# Side-Chain Swaps at the Interface of a Nanobody and a Phosphate-Binding Protein

## The target and its site

The target was a phosphate-binding protein from Gemmatimonadaceae; proteins of this family typically capture phosphate for uptake into the cell. The binder was a nanobody, a single antibody domain of 112 residues. Structures and outcomes alike were computed: each result is a predicted change in binding, not a measured one. Residues are numbered sequentially along each chain shown.

Target sequence: MHIHSSLLVMARVALCLAVTGCTRAADAHVPAGAVITLAGSTSIQPFAERWAEEYAGGRIIVQSGGSTAGIKAAHDGTADIGMSSRALQPAETAGLVETVVARDGIAVIVHASNPVRALTYAQLRAIYGGTIRNWRQLGGPDAAITVITREDGSGTRDAFEQFVMGASHEITASALVTAYSGGLRKMVSQDPNAIGYVTFSQLNPQVHALAIDGVTPTEPSIASGAYRLQRPFVFLTRGAPQGAAQQFIAYVLSDAGQRIARAEGLAPVTIQ

Starting nanobody sequence: EVQLVESGGGLVQAGGSLRLSCVASGITLGNNFTAWYRQPPGNERDWVATIQGGRTNYADSVKGRFTVSRDNAKNTLYLQMNSLEPEDTATYYCWDVEYDIWGQGTLVTVSS

The two are predicted to dock like this:
């Protein structure tokens, strides 16, 4: 009898606690540890949620807002741990300690039917800059290239821009913008003329990952660094990690946390 | 000191021909992905032709009338333009993707 649903946490549970086979989704389990708030990268968010789900040492609240927002939240102390899916700029680093928790490959994708299978980084830059606008220029079909990118504040977009575009080039204003990686992959899977980029772990058979400068993105090529279009996943703290934040970061870096990273398609930072 | 220099533009009557040259200095064109673009007056820059290694590709508007070629001994890219039309009036640029460098352009005017 669950009359106590309206009577939150009643005496009925006092001795039930000793036996507690009655914990359910409605019976929130608050671990003995502190509550830690993570904020930032939408690319790290699903992995941070996976780590939080498996972590027994406390309650982890994961909030998104993009890497720039996560860096700011760490600076301001509004989150205990900031999350960035890009390297920090020099102006962003003051007062923060960075802990790399995984590495992520960024796959450049086209529709499965597209006969173009490889690009150089210079060609990729020229496509995203709007100088190469037709697949015919690359020996493909006579069709306009549909360039797809992520939204401002996306760590994945920031990493792509830093690596591919550099300081002197911007993504063409004619690019289509989508707010999440799953939408980007779906748009590419439905448009024979599209090009996009996604986290390597989000590849599926409906899209084809390009070789860039002769290197195909694979778990081994990302792990070895041969595939160069990759970025760190970084946890940020004000000063050295302490207390519950330190405990969670230590869990993430443990054998258990790093096996989760590998299972999710990330390159672990500790050899397992 | 790295530059591309176009030449061979000018005024030509419709139906005529011109050969444009793009001389590279400070870089070697070799098998690079290089291209001709054109910018008609008051319009955006448009792709014309690409060469990489021995492979060539053309925009539909010029296919069969224009031929891109490269002479590696002279480090020079060429555009042979035949059967010119008033719509071909533009400033023509060469571009090399590896160095991301453009020439200054050469003006082609096709009179009717």
């Amino acid at each position: 009898m669950h009359i106590h649903s309206s009577l939150l946490v009643m005496a009925r549970v006092a001795l039930c606690l000793a036996v507690t086979g009655c914990t359910r989704a409605a019976d929130a389990h608050v671990p003995a540890g502190a509550v830690i708030t993570l904020a930032g990268s939408t690319s790290i968010q699903p992995f941070a949620e996976r780590w939080a789900e498996e972590y027994a040492g406390g309650r982890i609240i994961v909030q998104s807002g993009g890497s720039t927002a996560g860096i700011k939240a760490a600076h301001d102390g509004t989150a205990d741990i900031g999350m960035s899916s890009r390297a920090l700029q020099p102006a962003e680093t003051a007062g923060l300690v960075e802990t790399v928790v995984a590495r992520d490959g960024i796959a450049v994708i086209v529709h499965a039917s597209n006969p173009v299978r490889a690009l150089t980084y210079a060609q990729l830059r020229a496509i995203y800059g709007g100088t190469i606008r037709n697949w015919r220029q690359l020996g493909g079909p006579d069709a306009a290239i549909t360039v797809i990118t992520r939204e401002d504040g996306s760590g994945t977009r920031d990493a792509f821009e830093q690596f591919v575009m550099g300081a002197s080039h911007e993504i063409t204003a004619s690019a289509l913008v989508t707010a999440y990686s799953g939408g980007l992959r779906k748009m590419v899977s439905q448009d024979p003329n599209a090009i996009g980029y996604v986290t390597f772990s989000q590849l599926n058979p409906q899209v084809h990952a390009l070789a860039i400068d002769g290197v195909t993105p694979t778990e081994p090529s990302i792990a070895s660094g041969a595939y160069r279009l990759q970025r760190p996943f970084v946890f940020l703290t004000r000063g050295a990690p302490q207390g519950a934040a330190q405990q969670f970061i230590a869990y993430v870096l443990s054998d258990a946390g790093q096996r989760i990273a590998r299972a999710e398609g990330l390159a672990p930072v500790t050899i397992q | 000191e790295v530059q591309l220099v176009e030449s061979g533009g000018g005024l030509v009557q419709a139906g005529g021909s011109l050969r444009l040259s793009c001389v590279a200095s400070g870089i070697t064109l070799g098998n690079n992905f290089t291209a001709w673009y054109r910018q008609p007056p008051g319009n955006e820059r448009d792709w014309v032709a690409t060469i990489q290694g021995g492979r060539t590709n053309y925009a539909d508007s010029v296919k069969g009338r224009f031929t891109v070629s490269r002479d590696n001994a002279k480090n020079t890219l060429y555009l042979q333009m035949n059967s010119l039309e008033p719509e071909d009036t533009a400033t023509y640029y060469c571009w090399d993707v590896e160095y991301d460098i453009w020439g200054q352009g050469t003006l082609v005017t096709v009179s009717s």

The site combined helical target residues (A122, Q123, R125, A126, R136, Q137, L138) with loop residues (T120, T131, I132, R133, G139, D142, H169). It therefore offered small nonpolar patches, polar side chains, exposed backbone and several positive charges.

In the starting model, the binder's F33, in CDR1, lay against the target's I132, Q137 and L138. From CDR3, W95 covered A126, T131 and I132, V97 rested on A122 and Q123, and D100 hydrogen-bonded to H169. In CDR2, N57 hydrogen-bonded to the backbone of R136. The framework contributed too: D46 and D60 formed salt bridges with R133 and R136, Y37 hydrogen-bonded to Q137 and to the backbone of T131, and W47 sat against R136 and Q137.

## N57Y

As a result of N57Y, predicted affinity increased, and the mutant became the best design so far. In CDR2, N57 had hydrogen-bonded to the backbone of the target's R136 and rested against that residue. Y57 gave up this bond and lay on L138 and G139 instead. The larger aromatic surface probably suited this partly nonpolar patch well enough to repay the lost bond.

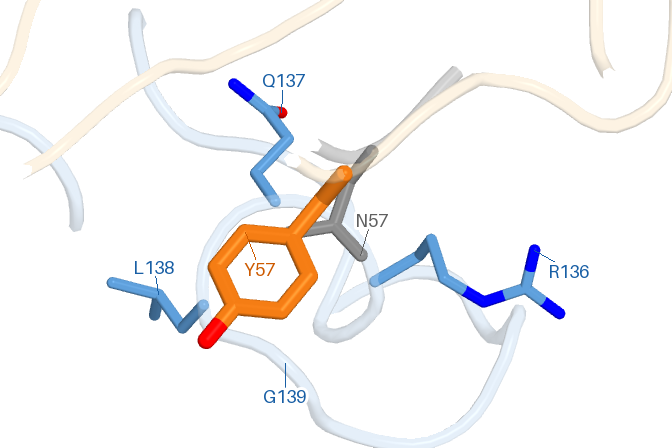
Close-up of N57Y, with the old side chain in gray, the new one in orange and the target's R136, Q137, L138 and G139 in blue. In every panel, a dashed line is a polar contact in that particular model; the text follows the consensus of the predictions, so the two can differ.

## V97D

The V97D mutant's affinity for the target was estimated to be far lower than that of the best design so far, which stayed unchanged. V97, in CDR3, had rested on the target's A122 while its backbone hydrogen-bonded to R125. With D97 the model gave no dependable placement of the binder, so no new contacts could be read. The likely problem was a negative charge set where the side chain had faced a nonpolar alanine.

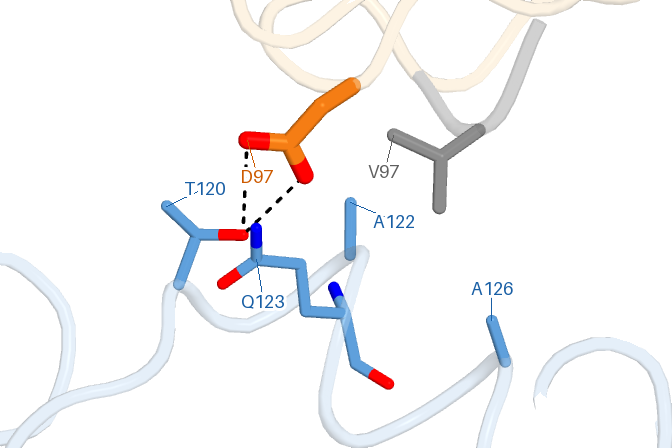
Close-up of V97D with the target's T120, A122, Q123 and A126.

## Q52R, Y57L and D100N

Once Q52R, Y57L and D100N were adopted together, the binder was predicted to bind the target much more loosely, and the swaps were dropped. In CDR2, Q52 had hydrogen-bonded to the target's Q123, and Y57 had covered L138 and G139. In CDR3, D100 had hydrogen-bonded to H169. None of the replacements could be placed with confidence. The set removed an aromatic ring and one negative charge and added a positive charge, any of which may have hurt; the blame could not be divided among them.

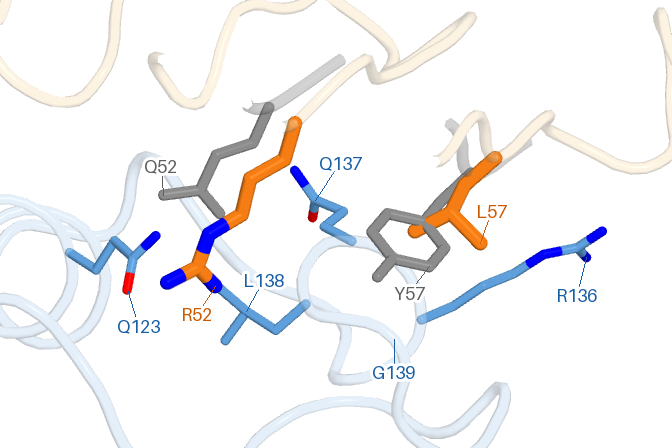
Close-up of Y57L and Q52R with the target's Q123, R136, Q137, L138 and G139.

## T34L and V97L

When T34L and V97L were introduced into the best design so far, predicted binding to the target declined, and that design was retained. Position 34, in CDR1, had no steady target contact before or after. L97 still rested on the target's A122 and reached Q123 as well, but the backbone hydrogen bond from position 97 to R125 was gone. The bulkier leucine may have cost the binder that bond, although the part played by T34L was not separated.

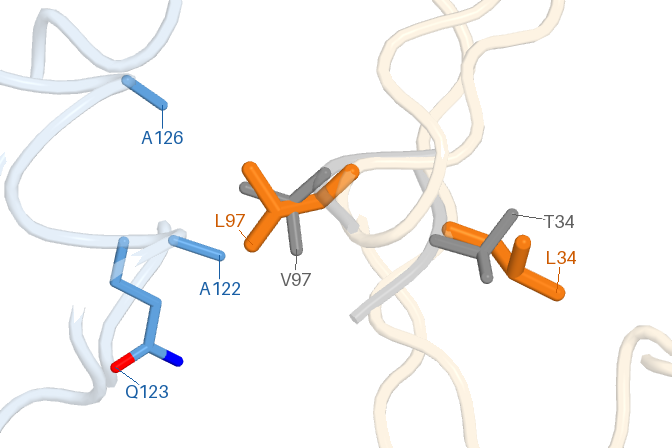
Close-up of V97L and T34L with the target's A122, Q123 and A126.

## F33L and V97I

The thing to know about F33L with V97I is that the pair was predicted to weaken the interaction with the target; neither swap was kept. F33 had lain firmly against I132, Q137 and L138, whereas L33 only grazed them, along with Q123. I97 touched more of the target, reaching A122, Q123 and A126, but again without the backbone bond to R125. Y57 also gained contact with R136. A plausible reading is that these additions did not make up for the lost aromatic ring and the lost bond, whose separate costs remained unknown.

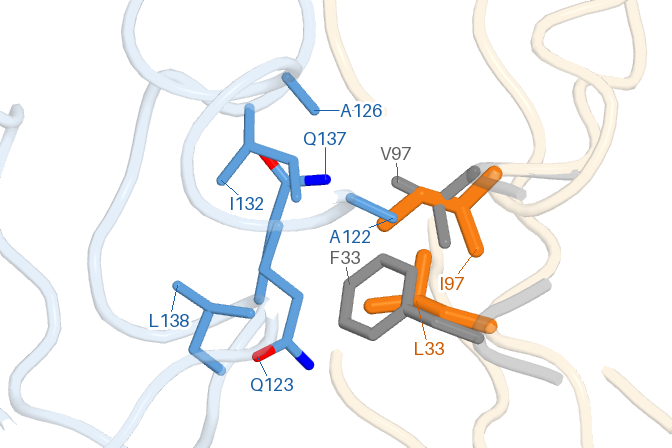
Close-up of V97I and F33L with the target's A122, Q123, A126, I132, Q137 and L138.

## T34S, Y57N and V97A

As a result of T34S, Y57N and V97A, predicted affinity held at about the same level, and the best design so far was not replaced. S34, like T34, made no steady contact. N57 touched R136, Q137, L138 and G139 only lightly, where Y57 had covered L138 and G139. A97 lost the side-chain contact with A122 but kept its backbone hydrogen bond to R125. F33 also lost its contact with Q137. The small alanine probably left room for the backbone bond, which may have helped offset the thinner packing.

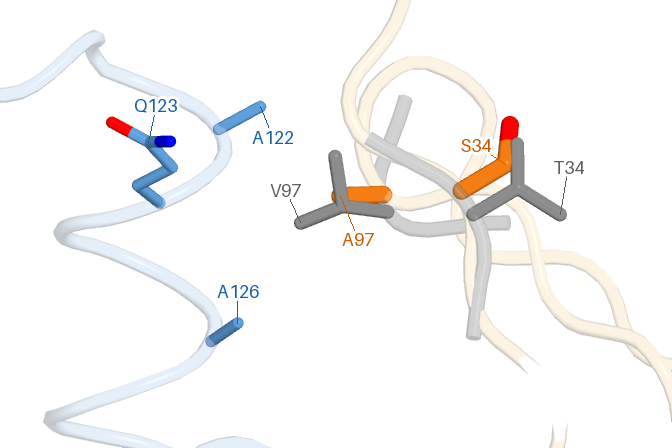
Close-up of V97A and T34S with the target's A122, Q123 and A126.

## Q52E and V97A

The Q52E and V97A mutant's affinity for the target was estimated to be higher than that of the best design so far, and both swaps were carried forward. This background still had Y57. E52 kept the hydrogen bond to the target's Q123 that Q52 had made. A97 gave up the contact with A122 while holding the backbone bond to R125. The listed contacts showed no gain, so they did not explain the improvement, and it could not be assigned to either swap.

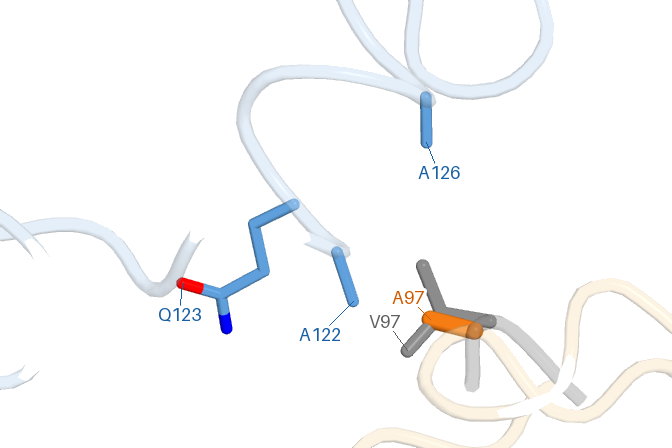
Close-up of V97A with the target's A122, Q123 and A126.

## F33H, Y58A and D100R

Once F33H, Y58A and D100R were adopted, the binder was predicted to bind the target far more loosely, and all three were rejected. F33 had rested on Q123, I132, Q137 and L138; Y58, in CDR2, had only skimmed R136; and D100 had both hydrogen-bonded to H169 and lain against it. No trustworthy placement emerged for the mutant. D100R reversed the charge at a position that had been bonded to a histidine, and F33H put a more polar ring on a partly nonpolar surface. Either could have contributed, but the trial did not isolate them.

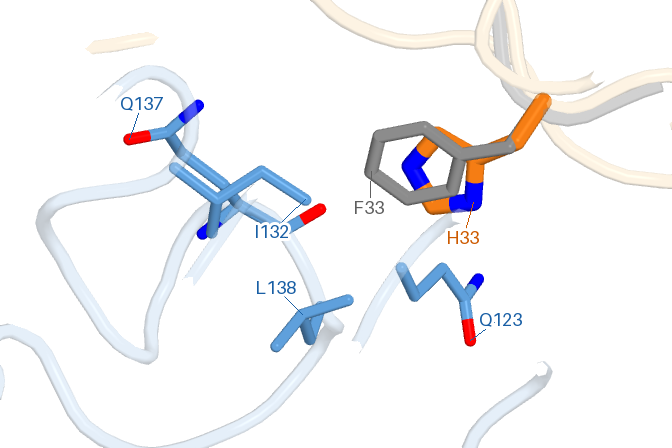
Close-up of F33H, the mutant laid onto the earlier design's pose, with the target's Q123, I132, Q137 and L138.

## T50A and D100S

When T50A and D100S were introduced into the best design so far, predicted binding to the target declined, and the earlier design stood. The model also placed the binder differently on the target. T50, in CDR2, had brushed Q137; A50 now lay against P220, outside the original site. S100 had no steady contact, so the interaction with H169 was lost. Serine is shorter than aspartate and uncharged, which may explain that loss, but the shift of the whole binder made any single cause uncertain.

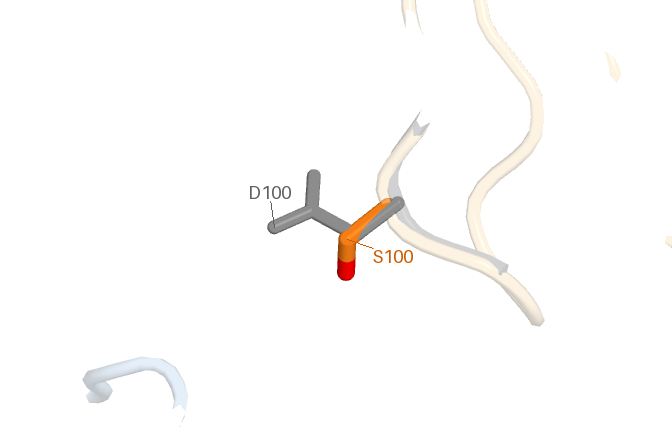
Close-up of D100S, the old binder laid onto the new pose, with no target residue close enough to be drawn.

## F33Y, R55T and Y57N

The thing to know about F33Y, R55T and Y57N is that together they were predicted to strengthen the interaction with the target, and the trio became the best design so far. Y33 still lay on Q123, I132 and Q137 and added a hydrogen bond to the backbone of Q137, though it lost contact with L138. Position 55, in CDR2, had no steady contact either way. N57 made only light contact with R136, Q137, L138 and G139, less than Y57 had made. Tyrosine's hydroxyl, which kept the ring and added polarity, was the likeliest source of the gain, but the swaps were not tested apart.

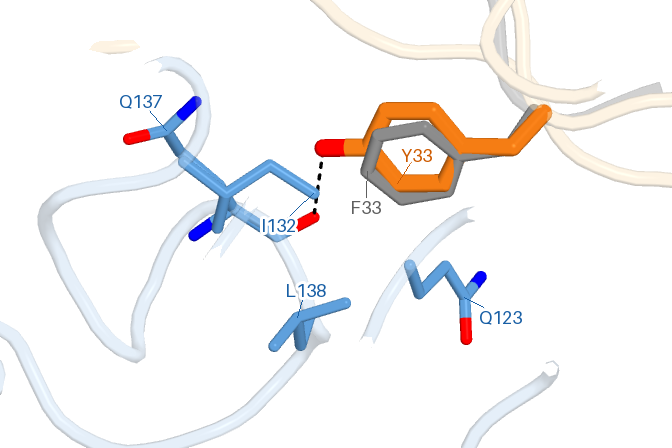
Close-up of F33Y with the target's Q123, I132, Q137 and L138.

## W95Q

As a result of W95Q, predicted affinity decreased sharply, and W95 was restored. This CDR3 tryptophan had covered the target's A126, T131 and I132. With Q95 the binder could not be placed reliably. As the only swap made, it carried the whole effect: a smaller, polar side chain probably could not replace the broad aromatic surface.

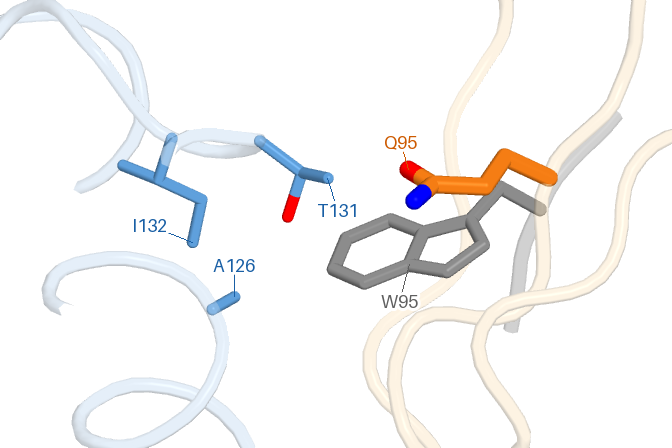
Close-up of W95Q with the target's A126, T131 and I132.

## E52G, N57T and E98G

The E52G, N57T and E98G mutant's affinity for the target was estimated to be far lower than that of the best design so far, which was left as it was. E52 had hydrogen-bonded to Q123, N57 had lightly touched R136, Q137, L138 and G139, and the backbone of E98, in CDR3, had hydrogen-bonded to R125. The mutant's pose was too uncertain to show what replaced these contacts. Glycine at 52 has no side chain with which to bond to Q123, and two added glycines may have loosened the loops, but the three effects could not be separated.

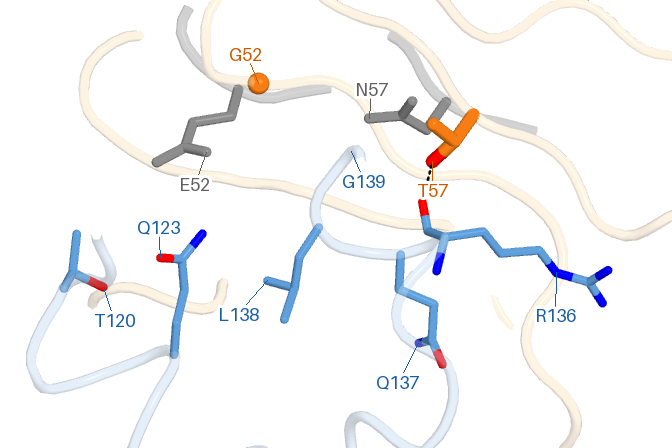
Close-up of N57T and E52G with the target's T120, Q123, R136, Q137, L138 and G139.

## N57Y and E98M

Once N57Y and E98M were adopted, the binder was predicted to bind the target about as before, so neither was carried forward. Y57 covered Q137, L138 and G139 more fully than N57 had. M98 kept the backbone hydrogen bond to R125, a bond that does not depend on the side chain's charge. The extra aromatic contact brought no clear benefit here, and the contacts did not show why.

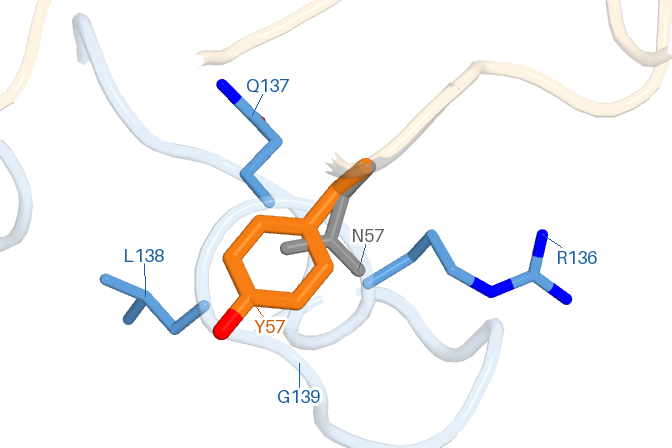
Close-up of N57Y with the target's R136, Q137, L138 and G139.

## T50Q and E98M

When T50Q and E98M were introduced into the best design so far, predicted binding to the target declined severely, and both were discarded. Q50 gained a hydrogen bond to the backbone of Q137 and lay against that residue, while N57 gained a bond to the backbone of R136. M98, however, only skimmed A122 and R125, and its backbone bond to R125 disappeared. That loss may have contributed, but the contacts as a whole did not account for so large a drop.

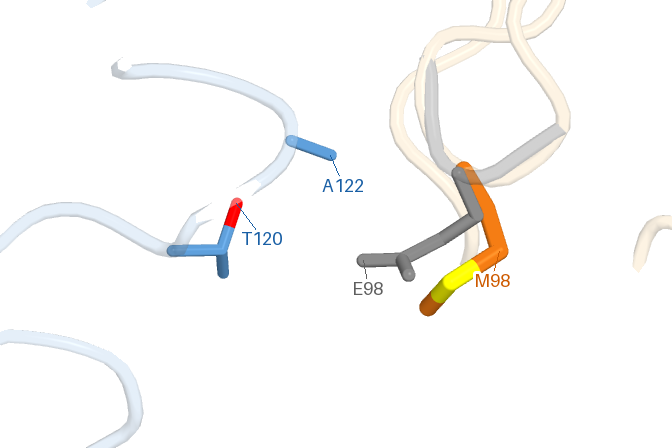
Close-up of E98M with the target's T120 and A122.

## The final design

The best design overall was the one carrying F33Y, Q52E, R55T and V97A relative to the start, with position 57 back to asparagine. Its affinity was predicted to be far higher than the starting design's, and its modelled interface was confident.

Final nanobody sequence: EVQLVESGGGLVQAGGSLRLSCVASGITLGNNYTAWYRQPPGNERDWVATIEGGTTNYADSVKGRFTVSRDNAKNTLYLQMNSLEPEDTATYYCWDAEYDIWGQGTLVTVSS

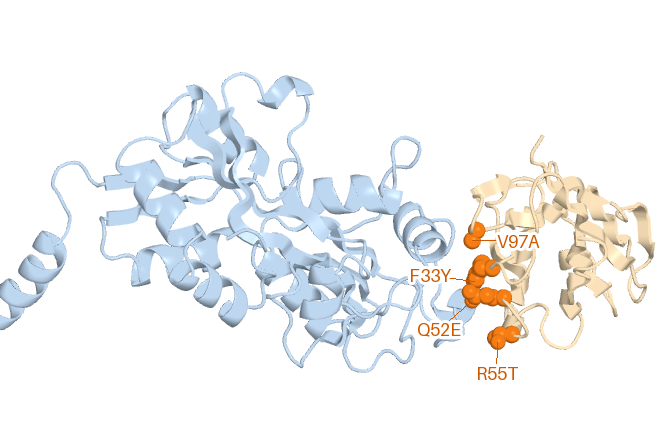
The whole final complex, with the target in pale blue, the binder in pale orange and the side chains that differ from the start as orange spheres.

## What this target wants from a binder

The predictions favored a broad aromatic residue at 95, against A126, T131 and I132; the single swap to glutamine made this the clearest positive lesson. At 33 they favored an aromatic ring, with tyrosine the best supported because it could also bond to the backbone of Q137. Leucine and histidine there appeared only in losing combinations.

At 97 they favored a small, uncharged residue that let the backbone bond to R125 persist. Aspartate was clearly disfavored, and leucine and isoleucine fared poorly alongside other swaps. At 52, a side chain able to bond to Q123 looked useful, with glutamate in the strongest design. At 100, aspartate facing H169 was worth keeping, since asparagine, arginine and serine all came in weaker sets.

Position 57 depended on its surroundings: tyrosine helped the starting design, yet asparagine served the final one. Position 98 tolerated methionine in one setting but not in another, and changes at 50 brought no benefit. The framework contacts from Y37, R45, W47 and D60 persisted in the final model but were never varied, so their importance remained untested. Overall, the predictions favored keeping the aromatic core and the D100 contact, and avoiding charge or bulk at 97.